# Side-chain swaps in a minibinder against a pterin pyrophosphokinase

Target sequence: MAFVSIYFSLGSNLGNREKNIEEALRRMDEAFEGHYTALSRLIETKPMGFSGGKFLNAVALYRTFRPDTSAEEAATEVLRKIKAIERSMGRTDPPEYDGSGNRIYHSRIIDIDILFYGTDRIDIPDLTIPHKDIENRPFVMIPLLEVAKPSLKTAFPEYFSSK

Starting binder, 86 residues: MKTVKEIFKEIKEYAKKNKITLDELREIVKKNGPGAGPVSLVAYADPEYRKKMSDAEKEDFDEDIKELSKDPKRKKAVEDLLKKLK

A model of the two together, with the target as the first chain:
Amino acid sequence: MAFVSIYFSLGSNLGNREKNIEEALRRMDEAFEGHYTALSRLIETKPMGFSGGKFLNAVALYRTFRPDTSAEEAATEVLRKIKAIERSMGRTDPPEYDGSGNRIYHSRIIDIDILFYGTDRIDIPDLTIPHKDIENRPFVMIPLLEVAKPSLKTAFPEYFSSK
Amino acid sequence: MKTVKEIFKEIKEYAKKNKITLDELREIVKKNGPGAGPVSLVAYADPEYRKKMSDAEKEDFDEDIKELSKDPKRKKAVEDLLKKLK
Repeated sequence: MAFVSIYFSLGSNLGNREKNIEEALRRMDEAFEGHYTALSRLIETKPMGFSGGKFLNAVALYRTFRPDTSAEEAATEVLRKIKAIERSMGRTDPPEYDGSGNRIYHSRIIDIDILFYGTDRIDIPDLTIPHKDIENRPFVMIPLLEVAKPSLKTAFPEYFSSK
Repeated sequence: MKTVKEIFKEIKEYAKKNKITLDELREIVKKNGPGAGPVSLVAYADPEYRKKMSDAEKEDFDEDIKELSKDPKRKKAVEDLLKKLK
């Protein structure tokens, strides 16, 4: 009987971004039957390639029960849980308007991605772990460095050797 | 401030005195505390569970214990849990 360390990236660029991340974490605490072990600072980044609002990003570390299944099956179940959380949070509060009175349409209240599942490497349809392009995304890499534990750095030196 | 070993000993002694299993403590922390972090650390410190850990997992856990001793809020969460069990 063992636990597994799961690193998640959380991002929000719509509505009350801080409350969205806080609510996602509350739902994750329920889904994974425990509070996150570590949470990075929230960092603000500009959106790439479009004119939407700025993102708030964070990385959270959860330790949860490791099921007696393959790593692929276990990580797929984690993916299912975070997708359910994203769907449940897809609605916004009443309509929001910018300073010119224009209606702000829904885009993305919350994004939750699995960065690492223990020290496993997984590459199946719809799920790649470690998550792609982590090393090229400062809005992921910076908060990840704040919470990364020794076992992660040892297993994946390609992400942490420049520290 | 109490060390993680001292907190762990107090939690185990309290659970034994009140005939509460570590699993029951985990459920109480989920329901009433700021999270399972400190209680999970207590569960991992159990010699039976620690025997099954890899060296890398042991290192992660030992770092978490050190960080717990530096964070008064997490220590307070454990103290508040013990208070609620009265």

The target is 2-amino-4-hydroxy-6-hydroxymethyldihydropteridine pyrophosphokinase, or possibly one domain of it. The site spans target Met1 and Phe3, the stretch from Asp29 to Thr37, the strand from Arg63 to Phe65, and Lys149 to Thr154.

All structures, and all verdicts on whether binding rises, falls or holds, come from computation rather than measurement. Each mutant is built on the template, the best design so far, and compared with it. Swaps always refer to the binder. The first template is the starting binder, which cannot be placed reliably on the target.

## 1. p.Lys52Met + p.Asp60Leu

The p.Lys52Met + p.Asp60Leu mutant is dropped, as it is predicted to bind worse. Both swaps trade a charge for a hydrophobic side chain, in binder helices 4 and 5 respectively. Neither design docks convincingly, so contacts cannot explain the decline.

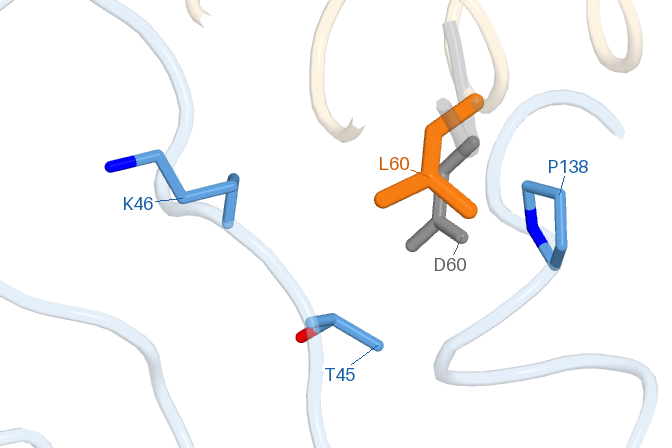
The p.Asp60Leu swap near target Thr45, Lys46 and Pro138, with the old binder overlaid on the new pose (old side chain gray, new orange, target residues blue). Only one of the repeated predictions is pictured each time, with dashes for its possible hydrogen bonds; some don't hold up in repeat predictions, and the text doesn't count them.

## 2. p.Ala36Val + p.Asp64Gln

The predicted effect of p.Ala36Val + p.Asp64Gln on binding is detrimental. Valine adds branched bulk to binder helix 3, and glutamine removes a negative charge from helix 5. Placement remains uncertain, and the template is unchanged.

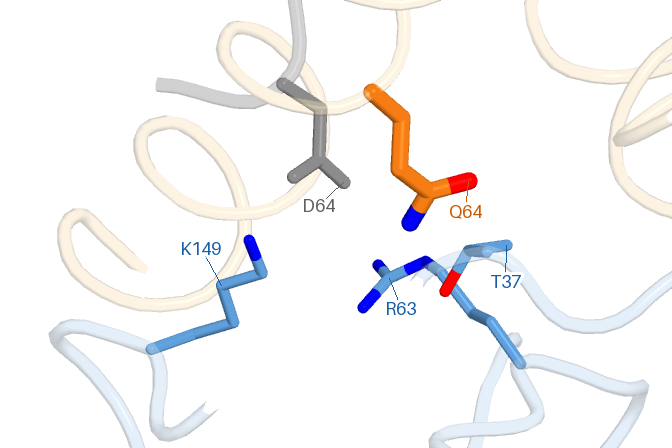
The p.Asp64Gln swap with target Thr37, Arg63 and Lys149.

## 3. p.Gly35Ser + p.Asp60Gly

With p.Gly35Ser + p.Asp60Gly in place, modelled binding is weaker than for the template. A binder loop loses a flexible glycine, while helix 5 gains one, which generally destabilizes helices. Again there is no dependable pose to interpret.

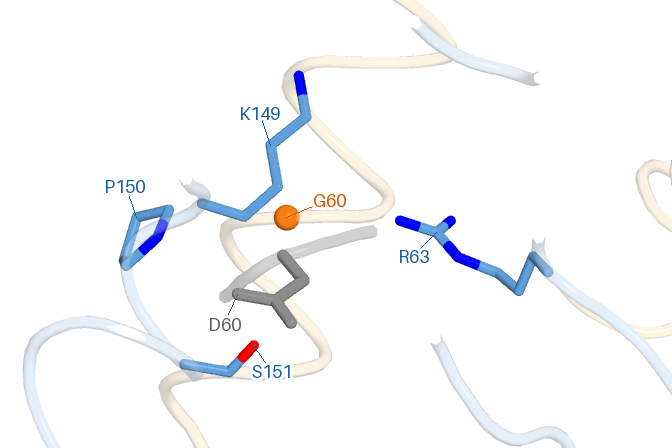
The p.Asp60Gly swap with target Arg63, Lys149, Pro150 and Ser151.

## 4. p.Pro34Leu + p.Ala36Ser + p.Gly37His

The p.Pro34Leu + p.Ala36Ser + p.Gly37His mutant is predicted to bind better and becomes the template. A pose emerges in which binder Ser36, in helix 3, grazes target His35, Thr37 and Arg63. Binder Leu34, in the preceding loop, and His37 make no lasting contact. Replacing a proline and a glycine may reshape the entrance to the helix, but no single swap can be credited.

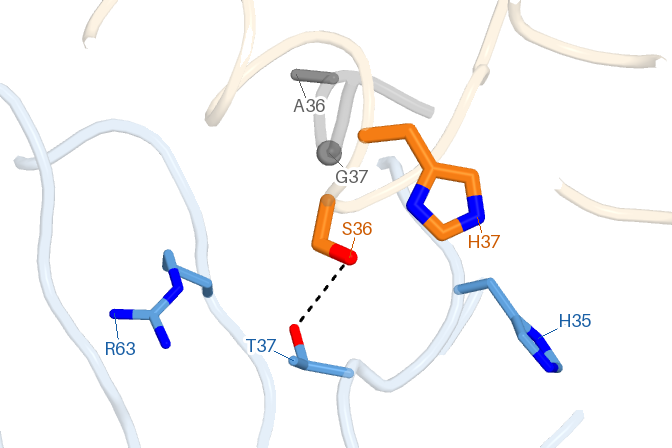
The p.Ala36Ser and p.Gly37His swaps with target His35, Thr37 and Arg63, the old binder overlaid on the new pose.

## 5. p.Ser40Gln + p.Asp71Asn

The predicted effect of p.Ser40Gln + p.Asp71Asn is strongly favorable, and both swaps pass into the template. Neither original residue holds a contact. Binder Gln40, in helix 3, rests against target Phe3 and Arg63 and hydrogen-bonds to both the backbone and side chain of Arg63. Its longer reach and amide tip plausibly suit this partly aromatic, partly polar strand surface.

Binder Asn71, in a loop, brushes target His35 and Tyr36. In helix 2, binder Arg26, Glu27 and Lys30 settle onto target Met1, while Arg26 leaves target Phe65 and Lys30 gives up its salt bridge to target Glu33. Gln40 offers the more visible explanation, but the swaps are not tested separately.

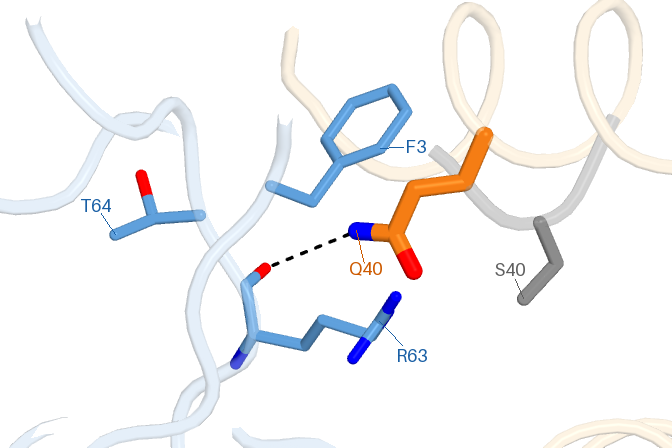
The p.Ser40Gln swap with target Phe3, Arg63 and Thr64.

## 6. p.Lys12Ala + p.Ala45Lys

With p.Lys12Ala + p.Ala45Lys in place, predicted binding is far weaker than for the template. Neither position, in binder helices 1 and 3, engages the target before or after. Binder Glu27 and Lys30 nevertheless leave target Met1. The effect is presumably indirect, perhaps because a long, charged side chain at position 45 disturbs the binder's own packing.

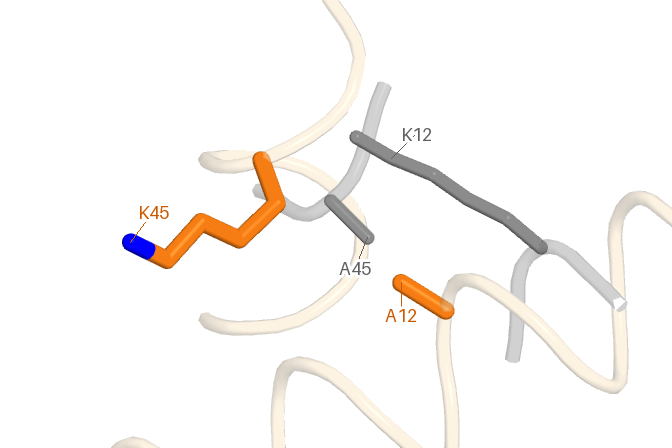
The p.Lys12Ala and p.Ala45Lys swaps, with no target residue near enough to draw.

## 7. p.Lys12Ala + p.Glu59Lys

The p.Lys12Ala + p.Glu59Lys mutant shows no predicted gain or loss, so the template stays. Binder Ala12 remains out of contact. In helix 5, Lys59 lies against target Pro150 as Glu59 does, suggesting that this contact depends little on charge.

Binder Glu27 and Lys30 again leave target Met1, but binder Leu22 and Asp23 take over, and Arg26 forms a salt bridge with target Glu33. The apparent tolerance of Ala12 points to Lys45 as the likelier problem in mutant 6.

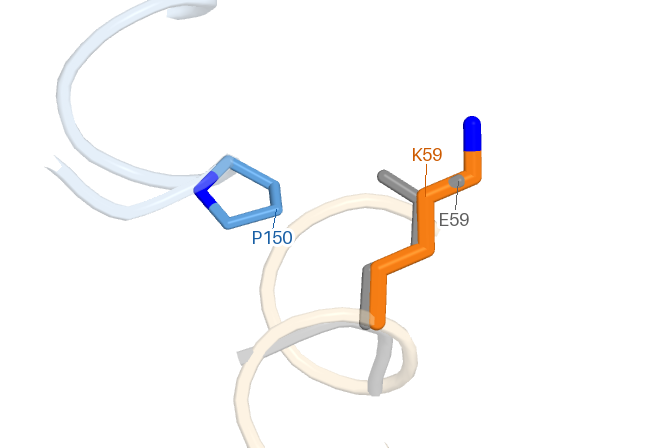
The p.Glu59Lys swap with target Pro150.

## 8. p.Glu27Asp + p.His37Asp + p.Glu67Arg

The modelled effect of p.Glu27Asp + p.His37Asp + p.Glu67Arg is severely detrimental. The shorter binder Asp27 no longer reaches target Met1. Binder His37, which in the current template packs against target His35 and hydrogen-bonds to its backbone, loses both interactions as aspartate. In helix 5, binder Arg67 cannot keep the salt bridge from Glu67 to target Lys149, and instead meets the backbone of target Thr37 and packs against Ala38. Any of these losses could contribute.

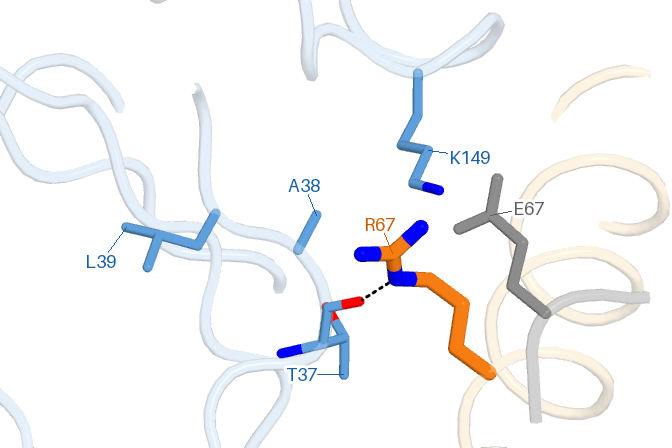
The p.Glu67Arg swap with target Thr37, Ala38, Leu39 and Lys149.

## 9. p.Phe61Leu + p.Asp71 restored (p.Asn71Asp)

With p.Phe61Leu + p.Asn71Asp in place, binding is expected to be much weaker than for the template. Binder position 61, in helix 5, stays clear of the target, so its ring may serve the fold. Asp71 loses the light touch of Asn71 on target His35 and Tyr36, and binder Arg26, Glu27 and Lys30 leave target Met1. Asn71 may thus matter in mutant 5, although the accompanying swap prevents a firm conclusion.

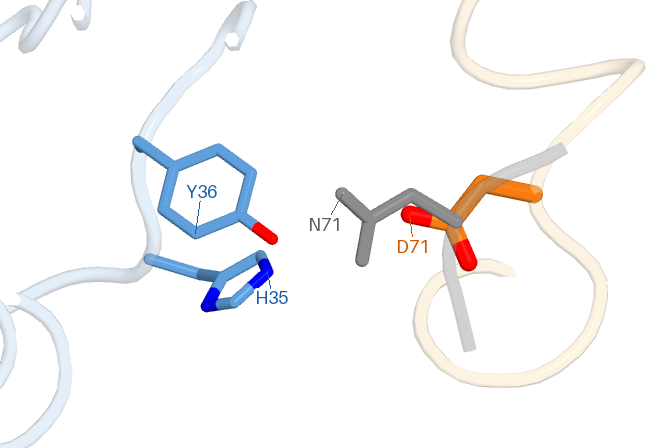
The p.Asn71Asp swap with target His35 and Tyr36.

## 10. p.Asp23Glu + p.Pro72Glu

The p.Asp23Glu + p.Pro72Glu mutant is predicted to bind far worse and is discarded. In helix 2, binder Glu23 reaches target Met1, which Asp23 does not, but Glu27 and Lys30 lose their hold there. Binder position 72 makes no contact in either form. Removing its proline may loosen the start of helix 6, next to residues that meet target His35.

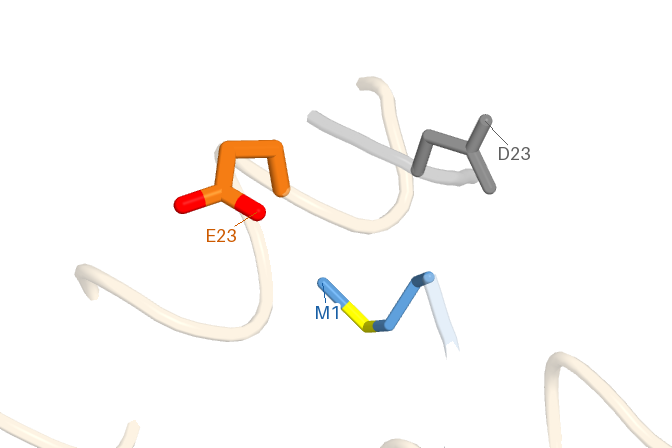
The p.Asp23Glu swap with target Met1, the old binder overlaid on the new pose.

## 11. p.Arg26Leu + p.Glu27Thr + p.Tyr44Arg

The computed effect of p.Arg26Leu + p.Glu27Thr + p.Tyr44Arg is very unfavorable. Binder Leu26 packs against target Phe3 and Phe65 instead of Met1, which Thr27 only skims. In helix 3, Tyr44 grazes target Arg63, and its replacement puts a positive charge beside that arginine. Binder Ser36 and His37 also lose hydrogen bonds to the target backbone. Repulsion and these losses may outweigh the new hydrophobic contact.

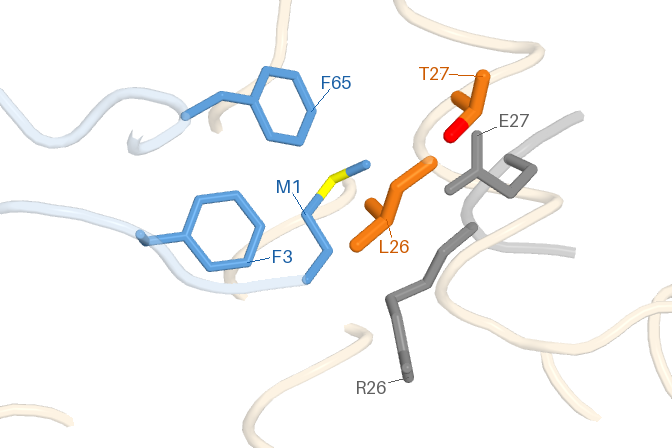
The p.Arg26Leu and p.Glu27Thr swaps with target Met1, Phe3 and Phe65.

## 12. p.Val42Ala + p.Lys86Gln

With p.Val42Ala + p.Lys86Gln in place, predicted binding falls far below that of the template. Neither binder position, in helix 3 or at the C-terminus, contacts the target, yet binder Arg26, Glu27 and Lys30 all leave target Met1. The smaller Ala42 may support the fold less well, but direct contacts give no explanation.

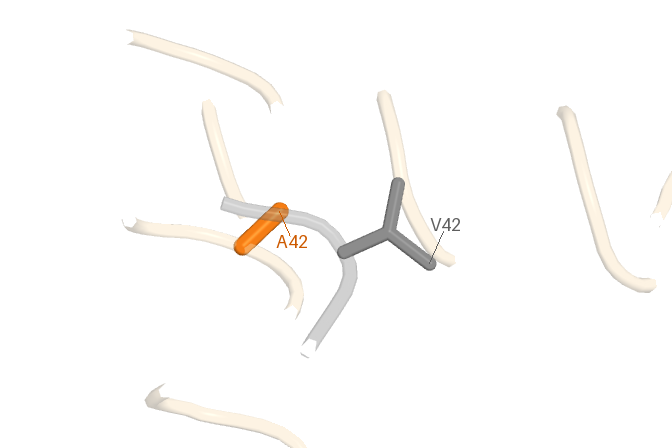
The p.Val42Ala swap, with no target residue near enough to draw.

## 13. p.Glu27His + p.Gly35Thr + p.Ala56Ser

The p.Glu27His + p.Gly35Thr + p.Ala56Ser mutant is dropped, with much worse predicted binding. Binder His27 loses target Met1. Binder Thr35 brushes target Glu33 and Gly34, whereas Gly35 brushes Glu33 and Phe65. In helix 5, Ser56 keeps the packing of Ala56 against target Ser151. Binder Ser36 loses its hydrogen bond to the backbone of target Arg63, possibly because a branched neighbor constrains the loop.

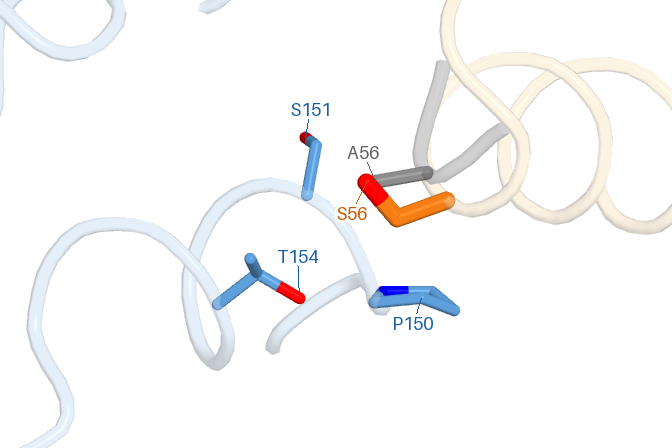
The p.Ala56Ser swap with target Pro150, Ser151 and Thr154.

## 14. p.Lys30Leu + p.Gln40Phe

The predicted effect of p.Lys30Leu + p.Gln40Phe is strongly detrimental. Binder Leu30 lies against target Glu33 instead of Met1 and Phe65. Binder Phe40 still packs against target Phe3 and Arg63, but its ring cannot make the hydrogen bonds of glutamine. This suggests that bulk alone is insufficient here, although Leu30 may share the responsibility.

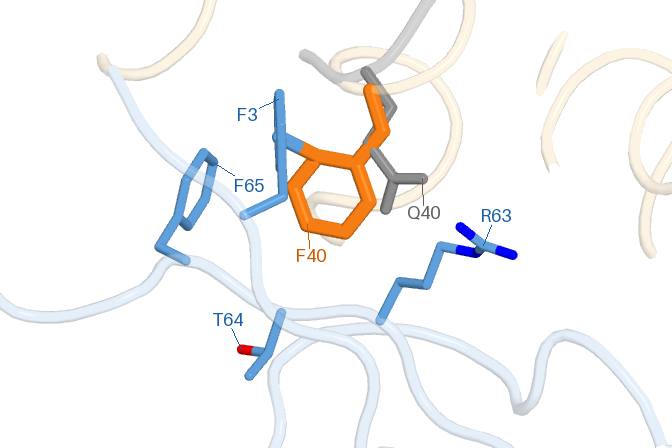
The p.Gln40Phe swap with target Phe3, Arg63, Thr64 and Phe65.

## 15. p.Glu27Asp + p.Lys73Arg

With p.Glu27Asp + p.Lys73Arg in place, modelled binding is far weaker than for the template. In helix 6, binder Arg73 keeps the packing of Lys73 against target His35, adding a hydrogen bond to it and a salt bridge to target Asp29. However, binder Asp27 again misses target Met1, Glu63 leaves target Pro150, and Arg74 leaves target His35. The local gains apparently do not offset the wider losses.

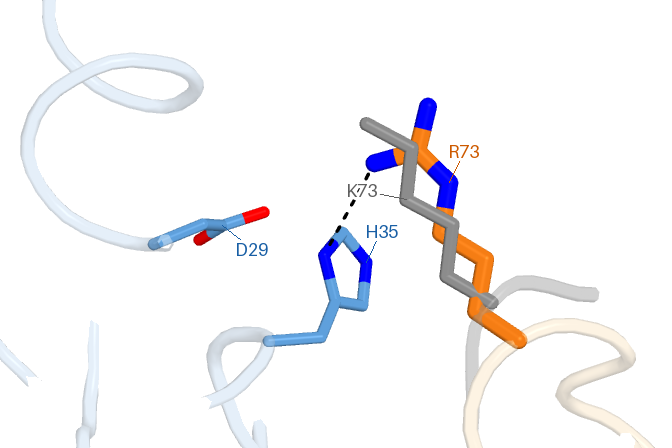
The p.Lys73Arg swap with target Asp29 and His35.

## 16. p.Arg26Gln + p.Asn71Ala

The p.Arg26Gln + p.Asn71Ala mutant is predicted to bind far worse and is set aside. In the template, binder Arg26 rests on target Met1, and Asn71 lightly touches target His35 and Tyr36. The mutant has no trustworthy pose, so either position may matter more than its modest contacts suggest.

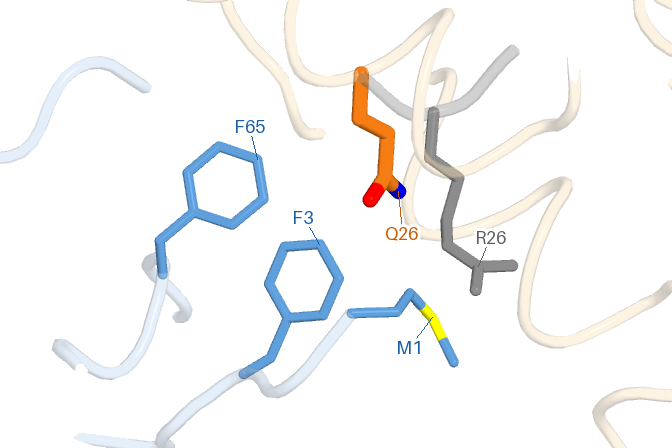
The p.Arg26Gln swap with target Met1, Phe3 and Phe65.

## 17. p.Lys30Gln + p.Glu57Gln

The computed effect of p.Lys30Gln + p.Glu57Gln is heavily detrimental. Binder Gln30 retains packing against target Met1 and Phe65, and Gln57, in helix 5, grazes target Ser151 as before. Binder Glu27 and Val39 lose target Met1. Both swaps remove a charge, but the contacts hardly account for so large a drop.

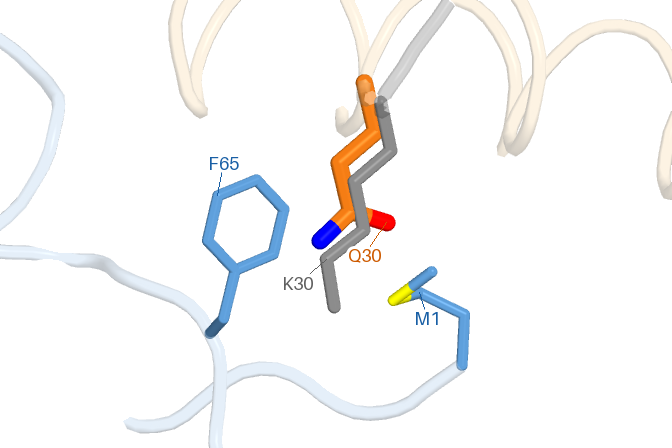
The p.Lys30Gln swap with target Met1 and Phe65.

## What the predictions favor

The best design is mutant 5, carrying p.Pro34Leu + p.Ala36Ser + p.Gly37His + p.Ser40Gln + p.Asp71Asn. It is predicted to bind far better than the starting binder, with a confidently modelled interface.

Final binder: MKTVKEIFKEIKEYAKKNKITLDELREIVKKNGLGSHPVQLVAYADPEYRKKMSDAEKEDFDEDIKELSKNPKRKKAVEDLLKKLK

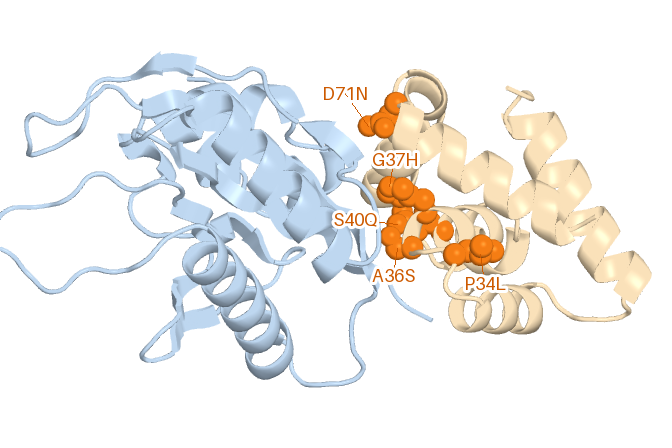
The final complex, with the target pale blue, the binder pale orange, and side chains that differ from the start as orange spheres.

The predictions favor covering the hydrophobic patch of target Met1, Phe3 and Phe65 with binder Val39, Ala43 and Tyr49, flanked by the long side chains of Arg26, Glu27 and Lys30. Beside it, they favor polar residues that satisfy the target backbone: binder Ser36 for target Glu33 and Arg63, His37 for target His35, and Gln40 for target Arg63. Binder Lys73 and Arg74 also pack against target His35, with a neutral Asn71 nearby.

Target Lys149 is met by acids on binder helix 5. Glu63, Asp64 and Glu67 form salt bridges with it, while Asp60 packs against it and hydrogen-bonds to target Ser151. Binder position 59, against target Pro150, appears to accept either charge.

Since every mutant combines swaps, the cautions are inferences. The predictions argue against a positive charge beside target Arg63, losing the acids that face target Lys149, removing the amide of binder Gln40, and replacing binder Glu27 or Asn71. Binder Val42, Ala45, Phe61 and Pro72 also seem best retained, even though they make no steady contact with the target.